# Antibody Fv changes against a Pseudomonas DUF1987 protein

The target is a DUF1987 domain-containing protein from an unclassified Pseudomonas.

Target sequence: MENFYIEATATSPEVDFRFDQNLLAMKGESYPENAAAFYAPIVQQLREYLGSREDAQITANIALAYFNSSSTKMLFSIFDALDQAAQMGNRVEVNWYHDEEDETIFEFGEELKADFTAIIFNDHAIAS

Starting Fv, with heavy (HC) and light (LC) chains each numbered sequentially: VH: EVQLVESGGGLVQPGGSLRLSCAASGFTLSDYAMHWVRQAPGQGLEWVAYINTDDSITSYADSVKGRFTISADTSKNTAYLQMNSLRAEDTAVYYCARDLYSTHVLAGFDHMGYWGQGTLVTVSS VL: DIQMTQSPSSLSASVGDRVTITCRASQSIVKALAWYQQKPGKAPKLLIYSASKLQSGVPSRFSGSRSGTDFTLTISSLQPEDFATYYCQQDLLETFTFTFGQGTKVEIK

Co-folded model of the target and the binder:
């Protein structure tokens, strides 16, 4: 399965899925004009990759400085896919990066951690 | 106080058109996702359409796709449902509804927190 | 499309009874589920959102829970004002669709 890359824009994150290294990354800001259209191929590629893995060690690095409510819904779909892969016997570790002063992003991360218990969720507060 | 007032319902012949309005007060319409939901006489609730003007997302139930169009006029703080090619099975009370939280709030999942009282559409020859 | 199978379609109960209504989603919706109450001639009223969060002003005898794709609304001690029809509703995150269950009518025994 080929690695999957989307270049960042002012309103959408960089997506860098290195499937050959079991390393998944998203970075930037997420308020695309059409969240469903932007995220559909991302979720599709992610589900195909995760469905093909058994006993793998998978790392996801999520560093979104901002995201809107439509992107929030898509993040739940991404985390659901990761959690299901972990339930199927993979070791799935998710690194959640946020500005230490951004309590809203931290609190949303805590909601994800509470909802998706099969993954290993690591919170990373970054100094401004 | 949040209020939603539907209007524009009435009697129409099959194949006809009708535009419903949902006048919003107590909030800025463009900050929230809006829905239309209908209920045929003696039947359950059926979701019809969704609009989020902040990110330009619209979606429709399969039963109305290609015939109905949801829109919003932010200068009038009003949402609309344009209904074309009406059929007898479109006969229902039509409600507009607003999501509980603003599109700017990271609140996780969000559902229809506020409803209007509905407007009746009757499609009959 | 996600199917929401609500059961039972109707039930009869007495004041003070514990009432349980279930919805099953045909695929994962995480916790994207709401419960609504509707009385004849009235608009629906939101009771529970995010599967288990109680809407403001709703009595604490109402609760919601999730087990996988199975969702439950519980009324711990039925009151006279609770005789109504109840609907579940899902928010399919990827397609922004909002399917309702077919409803459960709760009647006085």
């Amino acid at each position: 399965m080929e690695n999957f890359y989307i270049e960042a824009t002012a309103t959408s994150p960089e997506v860098d899925f290195r499937f050959d290294q079991n390393l998944l990354a998203m970075k930037g800001e997420s308020y695309p004009e059409n969240a469903a259209a932007f995220y559909a191929p991302i979720v599709q590629q992610l589900r195909e990759y995760l469905g093909s893995r058994e006993d793998a060690q998978i790392t996801a690095n999520i560093a979104l400085a901002y995201f809107n409510s439509s992107s929030t819904k898509m993040l739940f779909s991404i985390f659901d896919a990761l959690d299901q892969a972990a339930q199927m016997g993979n070791r799935v570790e998710v690194n959640w990066y946020h500005d230490e002063e951004d309590e809203t992003i931290f609190e949303f991360g805590e909601e994800l951690k509470a909802d998706f218990t099969a993954i290993i969720f690591n919170d990373h507060a970054i100094a401004s | 106080e949040v209020q939603l007032v539907e209007s524009g319902g009435g009697l129409v012949q099959p194949g006809g058109s009708l535009r419903l309005s949902c006048a919003a007060s107590g909030f800025t319409l463009s900050d929230y996702a809006m829905h239309w939901v209908r209920q045929a006489p003696g039947q359950g609730l059926e979701w019809v359409a969704y609009i989020n003007t902040d990110d330009s997302i619209t979606s429709y139930a399969d039963s109305v796709k290609g015939r109905f169009t949801i829109s919003a006029d932010t200068s009038k703080n009003t949402a609309y449902l344009q209904m074309n090619s009406l059929r007898a099975e479109d006969t229902a009370v039509y409600y507009c509804a607003r999501d509980l939280y603003s599109t700017h709030v990271l609140a996780g999942f969000d559902h229809m927190g506020y409803w209007g009282q509905g407007t009746l559409v009757t499609v009959s020859s | 499309d996600i199917q929401m199978t609500q059961s039972p379609s109707s039930l009869s109960a007495s004041v003070g009874d514990r009432v349980t209504i279930t919805c099953r989603a045909s695929q994962s919706i995480v916790k994207a589920l709401a419960w609504y109450q509707q009385k004849p001639g009235k608009a629906p009223k939101l009771l529970i959102y995010s599967a288990s969060k109680l809407q403001s002003g709703v009595p604490s005898r109402f609760s919601g829970s999730r087990s996988g794709t199975d969702f439950t609304l519980t009324i711990s001690s039925l009151q006279p004002e609770d005789f109504a029809t109840y609907y579940c509703q899902q928010d399919l995150l990827e397609t922004f669709t909002f399917t309702f269950g077919q409803g459960t009518k709760v009647e006085i025994k």

All structures and binding outcomes here are computed predictions, not measurements.

## Round 1: HC N52R

HC N52R is predicted to make the antibody bind far worse than the starting template. In CDR-H2, HC N52 hydrogen-bonds to target S70, whereas the arginine variant has no reliable placement on the target. The longer, charged side chain may fit poorly among its present neighbours.

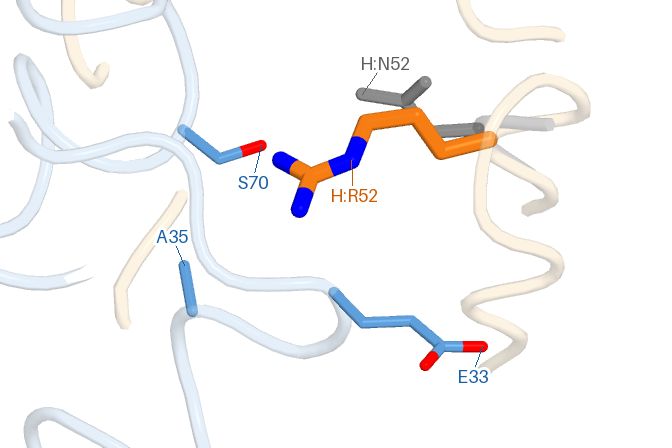
HC N52R overlaid on the template's pose, with the old side chain gray, the new one orange and target E33, A35 and S70 blue. Each close-up shows one of several predicted models, with close polar atoms joined by dashes; the discussion ignores those that don't recur across predictions.

## Round 2: LC K31N

According to the structural model, LC K31N sharply decreases binding relative to the template. The CDR-L1 lysine forms salt bridges with E111 and D115 on a target helix. Asparagine is shorter and neutral, so losing that charge pairing plausibly explains why no convincing complex emerges.

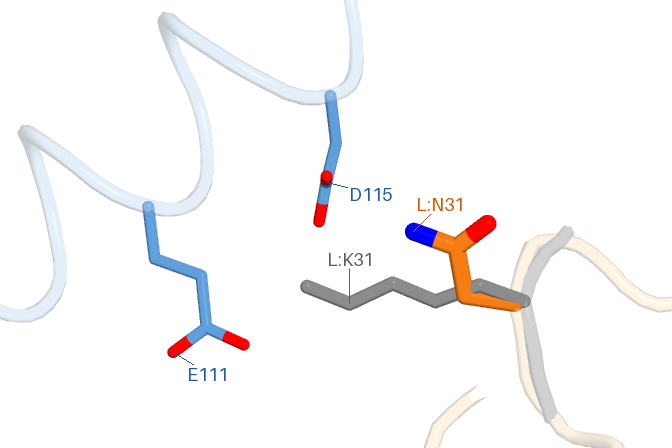
LC K31N overlaid on the template's pose, beside target E111 and D115.

## Round 3: HC G108E

Carrying HC G108E, the modelled complex appears much less stable than the template. This CDR-H3 glycine just grazes target T72, F76, F108 and E111. The variant's position is uncertain, but glutamate probably crowds the site and brings negative charge near target E111.

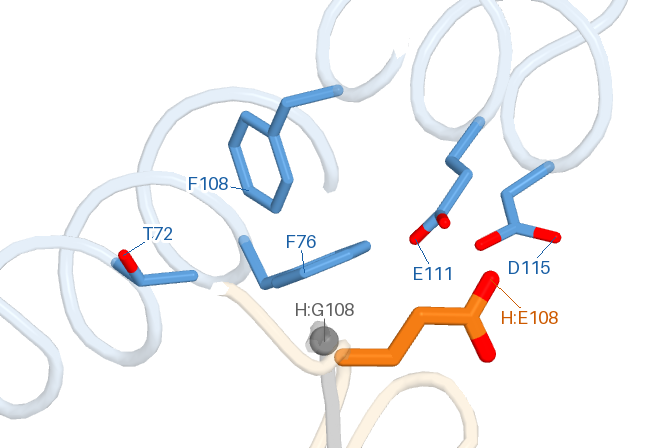
HC G108E with target T72, F76, F108, E111 and D115.

## Round 4: LC F96Y

The read on LC F96Y is a large expected loss in affinity against the template. In CDR-L3, the phenylalanine rests against target A36, S70, K73 and M74, while tyrosine yields no trustworthy binding geometry. Its added hydroxyl may lack room or a hydrogen-bond partner. The starting design remains the template.

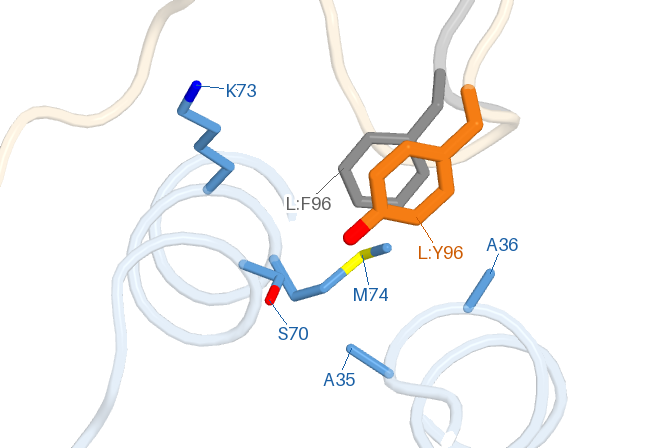
LC F96Y with target A35, A36, S70, K73 and M74.

## Round 5: LC S28R

LC S28R versus the template: the predicted binding advantage goes to the variant. The CDR-L1 serine hydrogen-bonds to target D80. Arginine lies against target D80 and Q84, forms salt bridges with D80 and D83, and hydrogen-bonds to Q87. Its reach and positive charge seem well suited to this acidic patch.

Elsewhere, HC D55 gains hydrogen bonds to target N68, S69 and the S70 backbone, while HC L106 loses its packing with target N68 and LC L93 with target F76. The variant becomes the template.

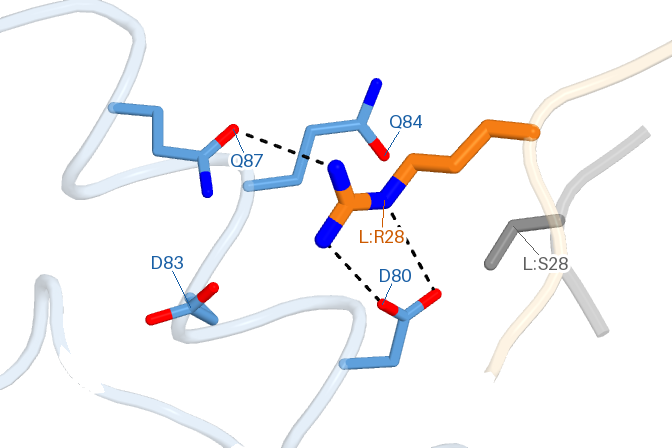
LC S28R with target D80, D83, Q84 and Q87.

## Round 6: LC L93R

As a result of LC L93R, computed affinity falls far below the template's. Both side chains at this CDR-L3 position lie against target K73, so repulsion between arginine and lysine is a possible cause. HC D55 also loses its newly gained hydrogen bonds, although others appear, from the HC A107 backbone to target K73 and from LC R28 to target Q84.

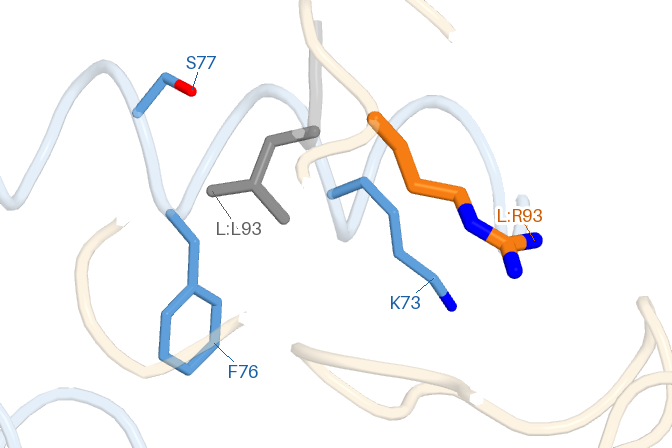
LC L93R with target K73, F76 and S77.

## Round 7: LC L92D

With LC L92D, the antibody is predicted to bind about as well as the template. Neither residue at this CDR-L3 position keeps steady contact with the target. LC E94 gains packing against target S77, and HC D55 loses the same hydrogen bonds as in round 6, suggesting that their loss alone does not explain that round's drop. The change is not kept.

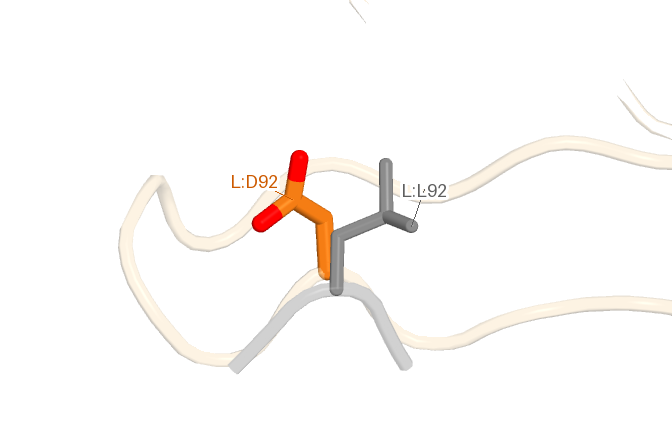
LC L92D, with no target residue near enough to draw.

## Round 8: HC N52R, HC D55E, HC L106P and LC T97I

In the structural model, HC N52R, HC D55E, HC L106P and LC T97I together greatly increase binding over the template. HC N52 hydrogen-bonds to target S69 and S70; arginine keeps the S69 bond and rests against S70. HC D55 bonds across target N68 to S70, while glutamate bonds only to S70. In CDR-H3, HC P106 retains leucine's packing against target F67 and T104, but not T72 and F108. LC position 97 has no lasting target contact either way.

Nearby, the HC S56 backbone and HC I57 engage target N34, and HC T103 gains a backbone-to-backbone hydrogen bond with target S69. HC G108 loses its bond to target T72, and LC R28 lets go of target D83 and Q87.

The heavy-chain loops may settle into a better fit, but no single change can take the credit. HC N52R fares badly alone in round 1, so its effect seems to depend on context. All four changes enter the template.

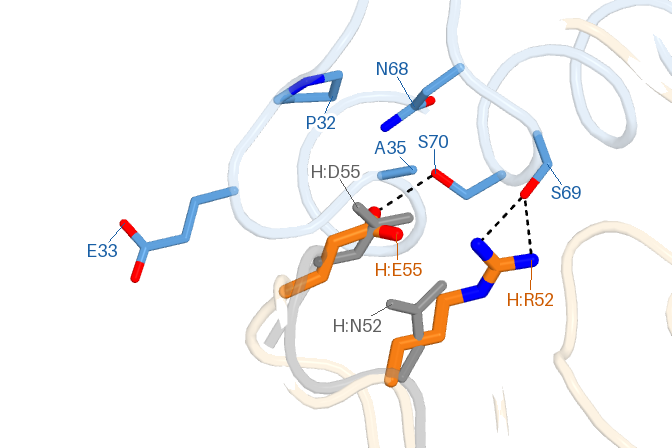
HC D55E and HC N52R, with the old binder overlaid on the new pose, beside target P32, E33, A35, N68, S69 and S70.

## Round 9: LC L92D

Carrying LC L92D, the predicted complex now appears more stable than the template. Leucine has no persistent target contact, whereas aspartate brushes target K73. LC E94 gains packing against target S77, the LC L93 backbone loses its hydrogen bond to target K73, and HC R52 comes close to that lysine. Extra negative charge may offset the neighbouring positive charges, though so light a contact does not settle the cause. The change joins the template.

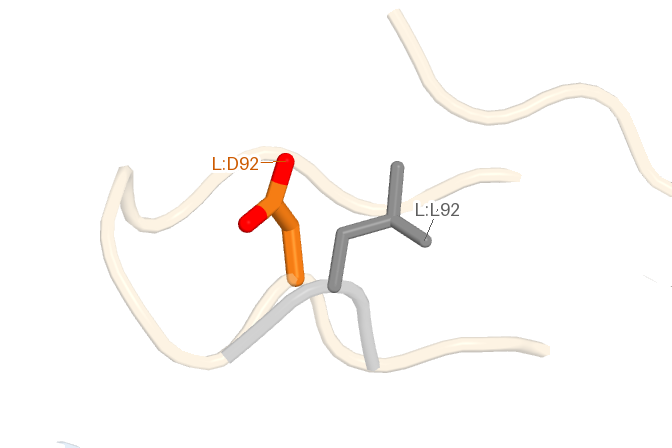
LC L92D, with no target residue within drawing range.

## Round 10: HC F109Q

The read on HC F109Q is a steep predicted loss in affinity from the template. Both residues at this CDR-H3 position contact target F76, but a polar amide is probably a poor substitute for ring-against-ring packing. Backbone hydrogen bonds also disappear, from HC S56 to target E33 and N34 and from HC A107 to target T72.

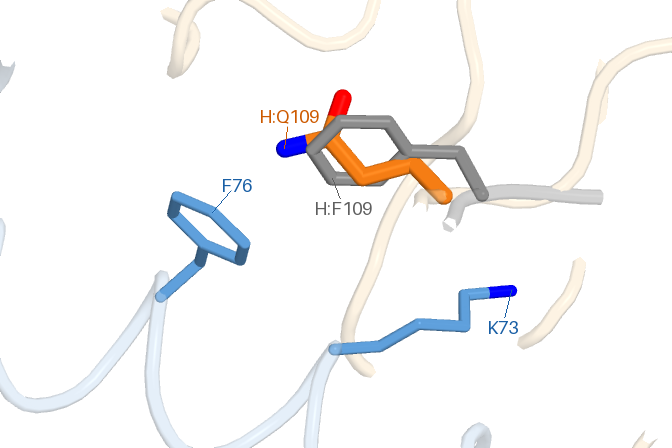
HC F109Q with target K73 and F76.

## Round 11: HC R52L

HC R52L versus the template: predicted binding favors the template by a wide margin. Leucine removes the like charge near target K73, but gives up arginine's hydrogen bond to target S69 and packing against S70, only skimming S69. HC S56 also loses its hold on target E33. This serine-rich site seems to need a hydrogen-bonding partner.

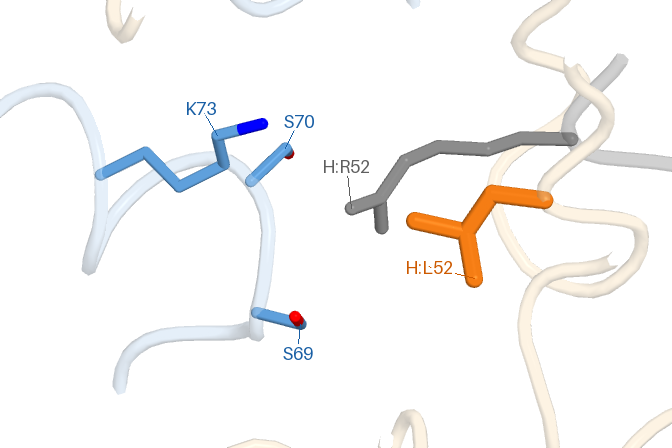
HC R52L with target S69, S70 and K73.

## Round 12: HC S56T

After HC S56T, computed affinity holds near the template's. The CDR-H2 serine contacts target E33 and N34. Threonine engages only E33 but preserves the backbone-to-backbone hydrogen bond, which may matter more than the side chain. The template keeps serine.

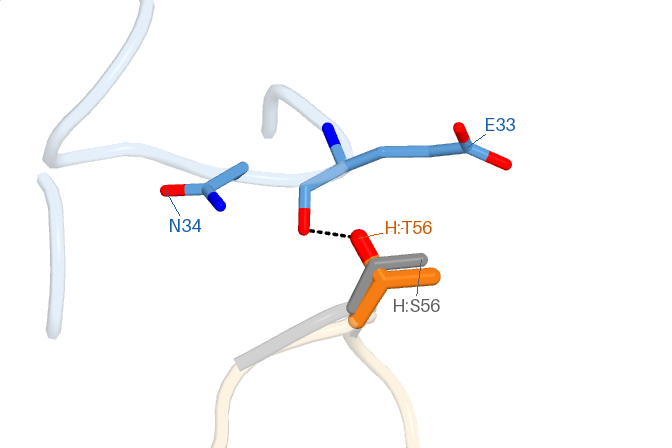
HC S56T with target E33 and N34.

## Round 13: HC D110F, LC D92Y, LC L93F and LC E94F

HC D110F, LC D92Y, LC L93F and LC E94F together are predicted to make binding far worse than the template's. Beforehand, HC D110 in CDR-H3 forms a salt bridge with target K73, LC D92 and L93 adjoin that lysine, and LC E94 pairs with target R47 while contacting M74 and S77. The variant cannot be placed with confidence. Lost charge pairing and added aromatic bulk are likely causes, though the changes cannot be separated.

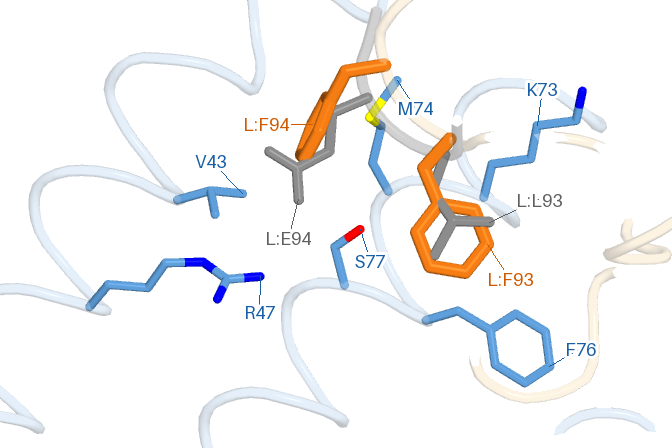
LC E94F and LC L93F with target V43, R47, K73, M74, F76 and S77.

## Round 14: LC K53H

According to the model, LC K53H leaves binding about level with the template. The CDR-L2 lysine only just reaches target E111, and histidine makes no consistent contact, so the position looks peripheral. HC S56 loses backbone hydrogen bonds to target E33 and N34 without evident cost, suggesting they are dispensable here. The change is not kept.

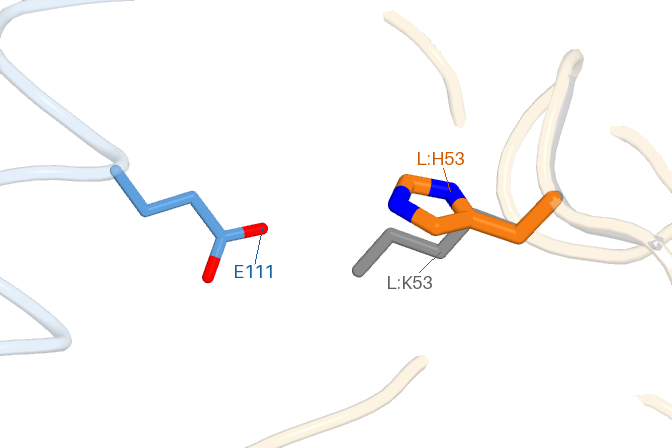
LC K53H with target E111.

## The resulting design

The best design carries HC N52R, D55E and L106P with LC S28R, L92D and T97I, and is predicted to bind far better than the start, with a confidently modelled interface.

Final sequence: VH: EVQLVESGGGLVQPGGSLRLSCAASGFTLSDYAMHWVRQAPGQGLEWVAYIRTDESITSYADSVKGRFTISADTSKNTAYLQMNSLRAEDTAVYYCARDLYSTHVPAGFDHMGYWGQGTLVTVSS VL: DIQMTQSPSSLSASVGDRVTITCRASQRIVKALAWYQQKPGKAPKLLIYSASKLQSGVPSRFSGSRSGTDFTLTISSLQPEDFATYYCQQDDLETFIFTFGQGTKVEIK

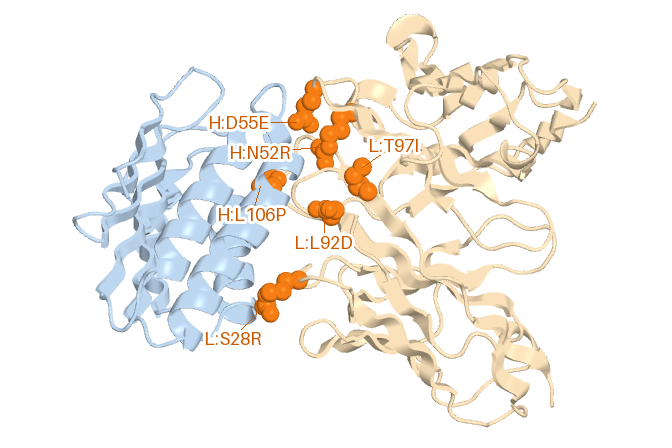
The whole final complex, with the target pale blue, the binder pale orange and side chains that differ from the start as orange spheres.

## What the target wants

The predictions favor matched charges: long basic side chains at LC 28 and LC 31 facing target D80 and E111/D115, and acidic ones at HC 110 and LC 91 for target K73 and at LC 94 for target R47. They favor phenylalanine at HC 109 against target F76 and at LC 96 against target A36 and M74. Around target S69 and S70, they favor hydrogen bonding from HC 52, HC 55 and the CDR-H3 backbone, with nonpolar HC 106 against target F67.

They disfavor a bulky acid at HC 108, arginine at LC 93, leucine at HC 52, polar replacements for those phenylalanines, and removal of the charges at LC 31 or across the acidic cluster. Arginine at HC 52 and aspartate at LC 92 are favored only in some backgrounds, so a change can merit another try once its neighbours differ.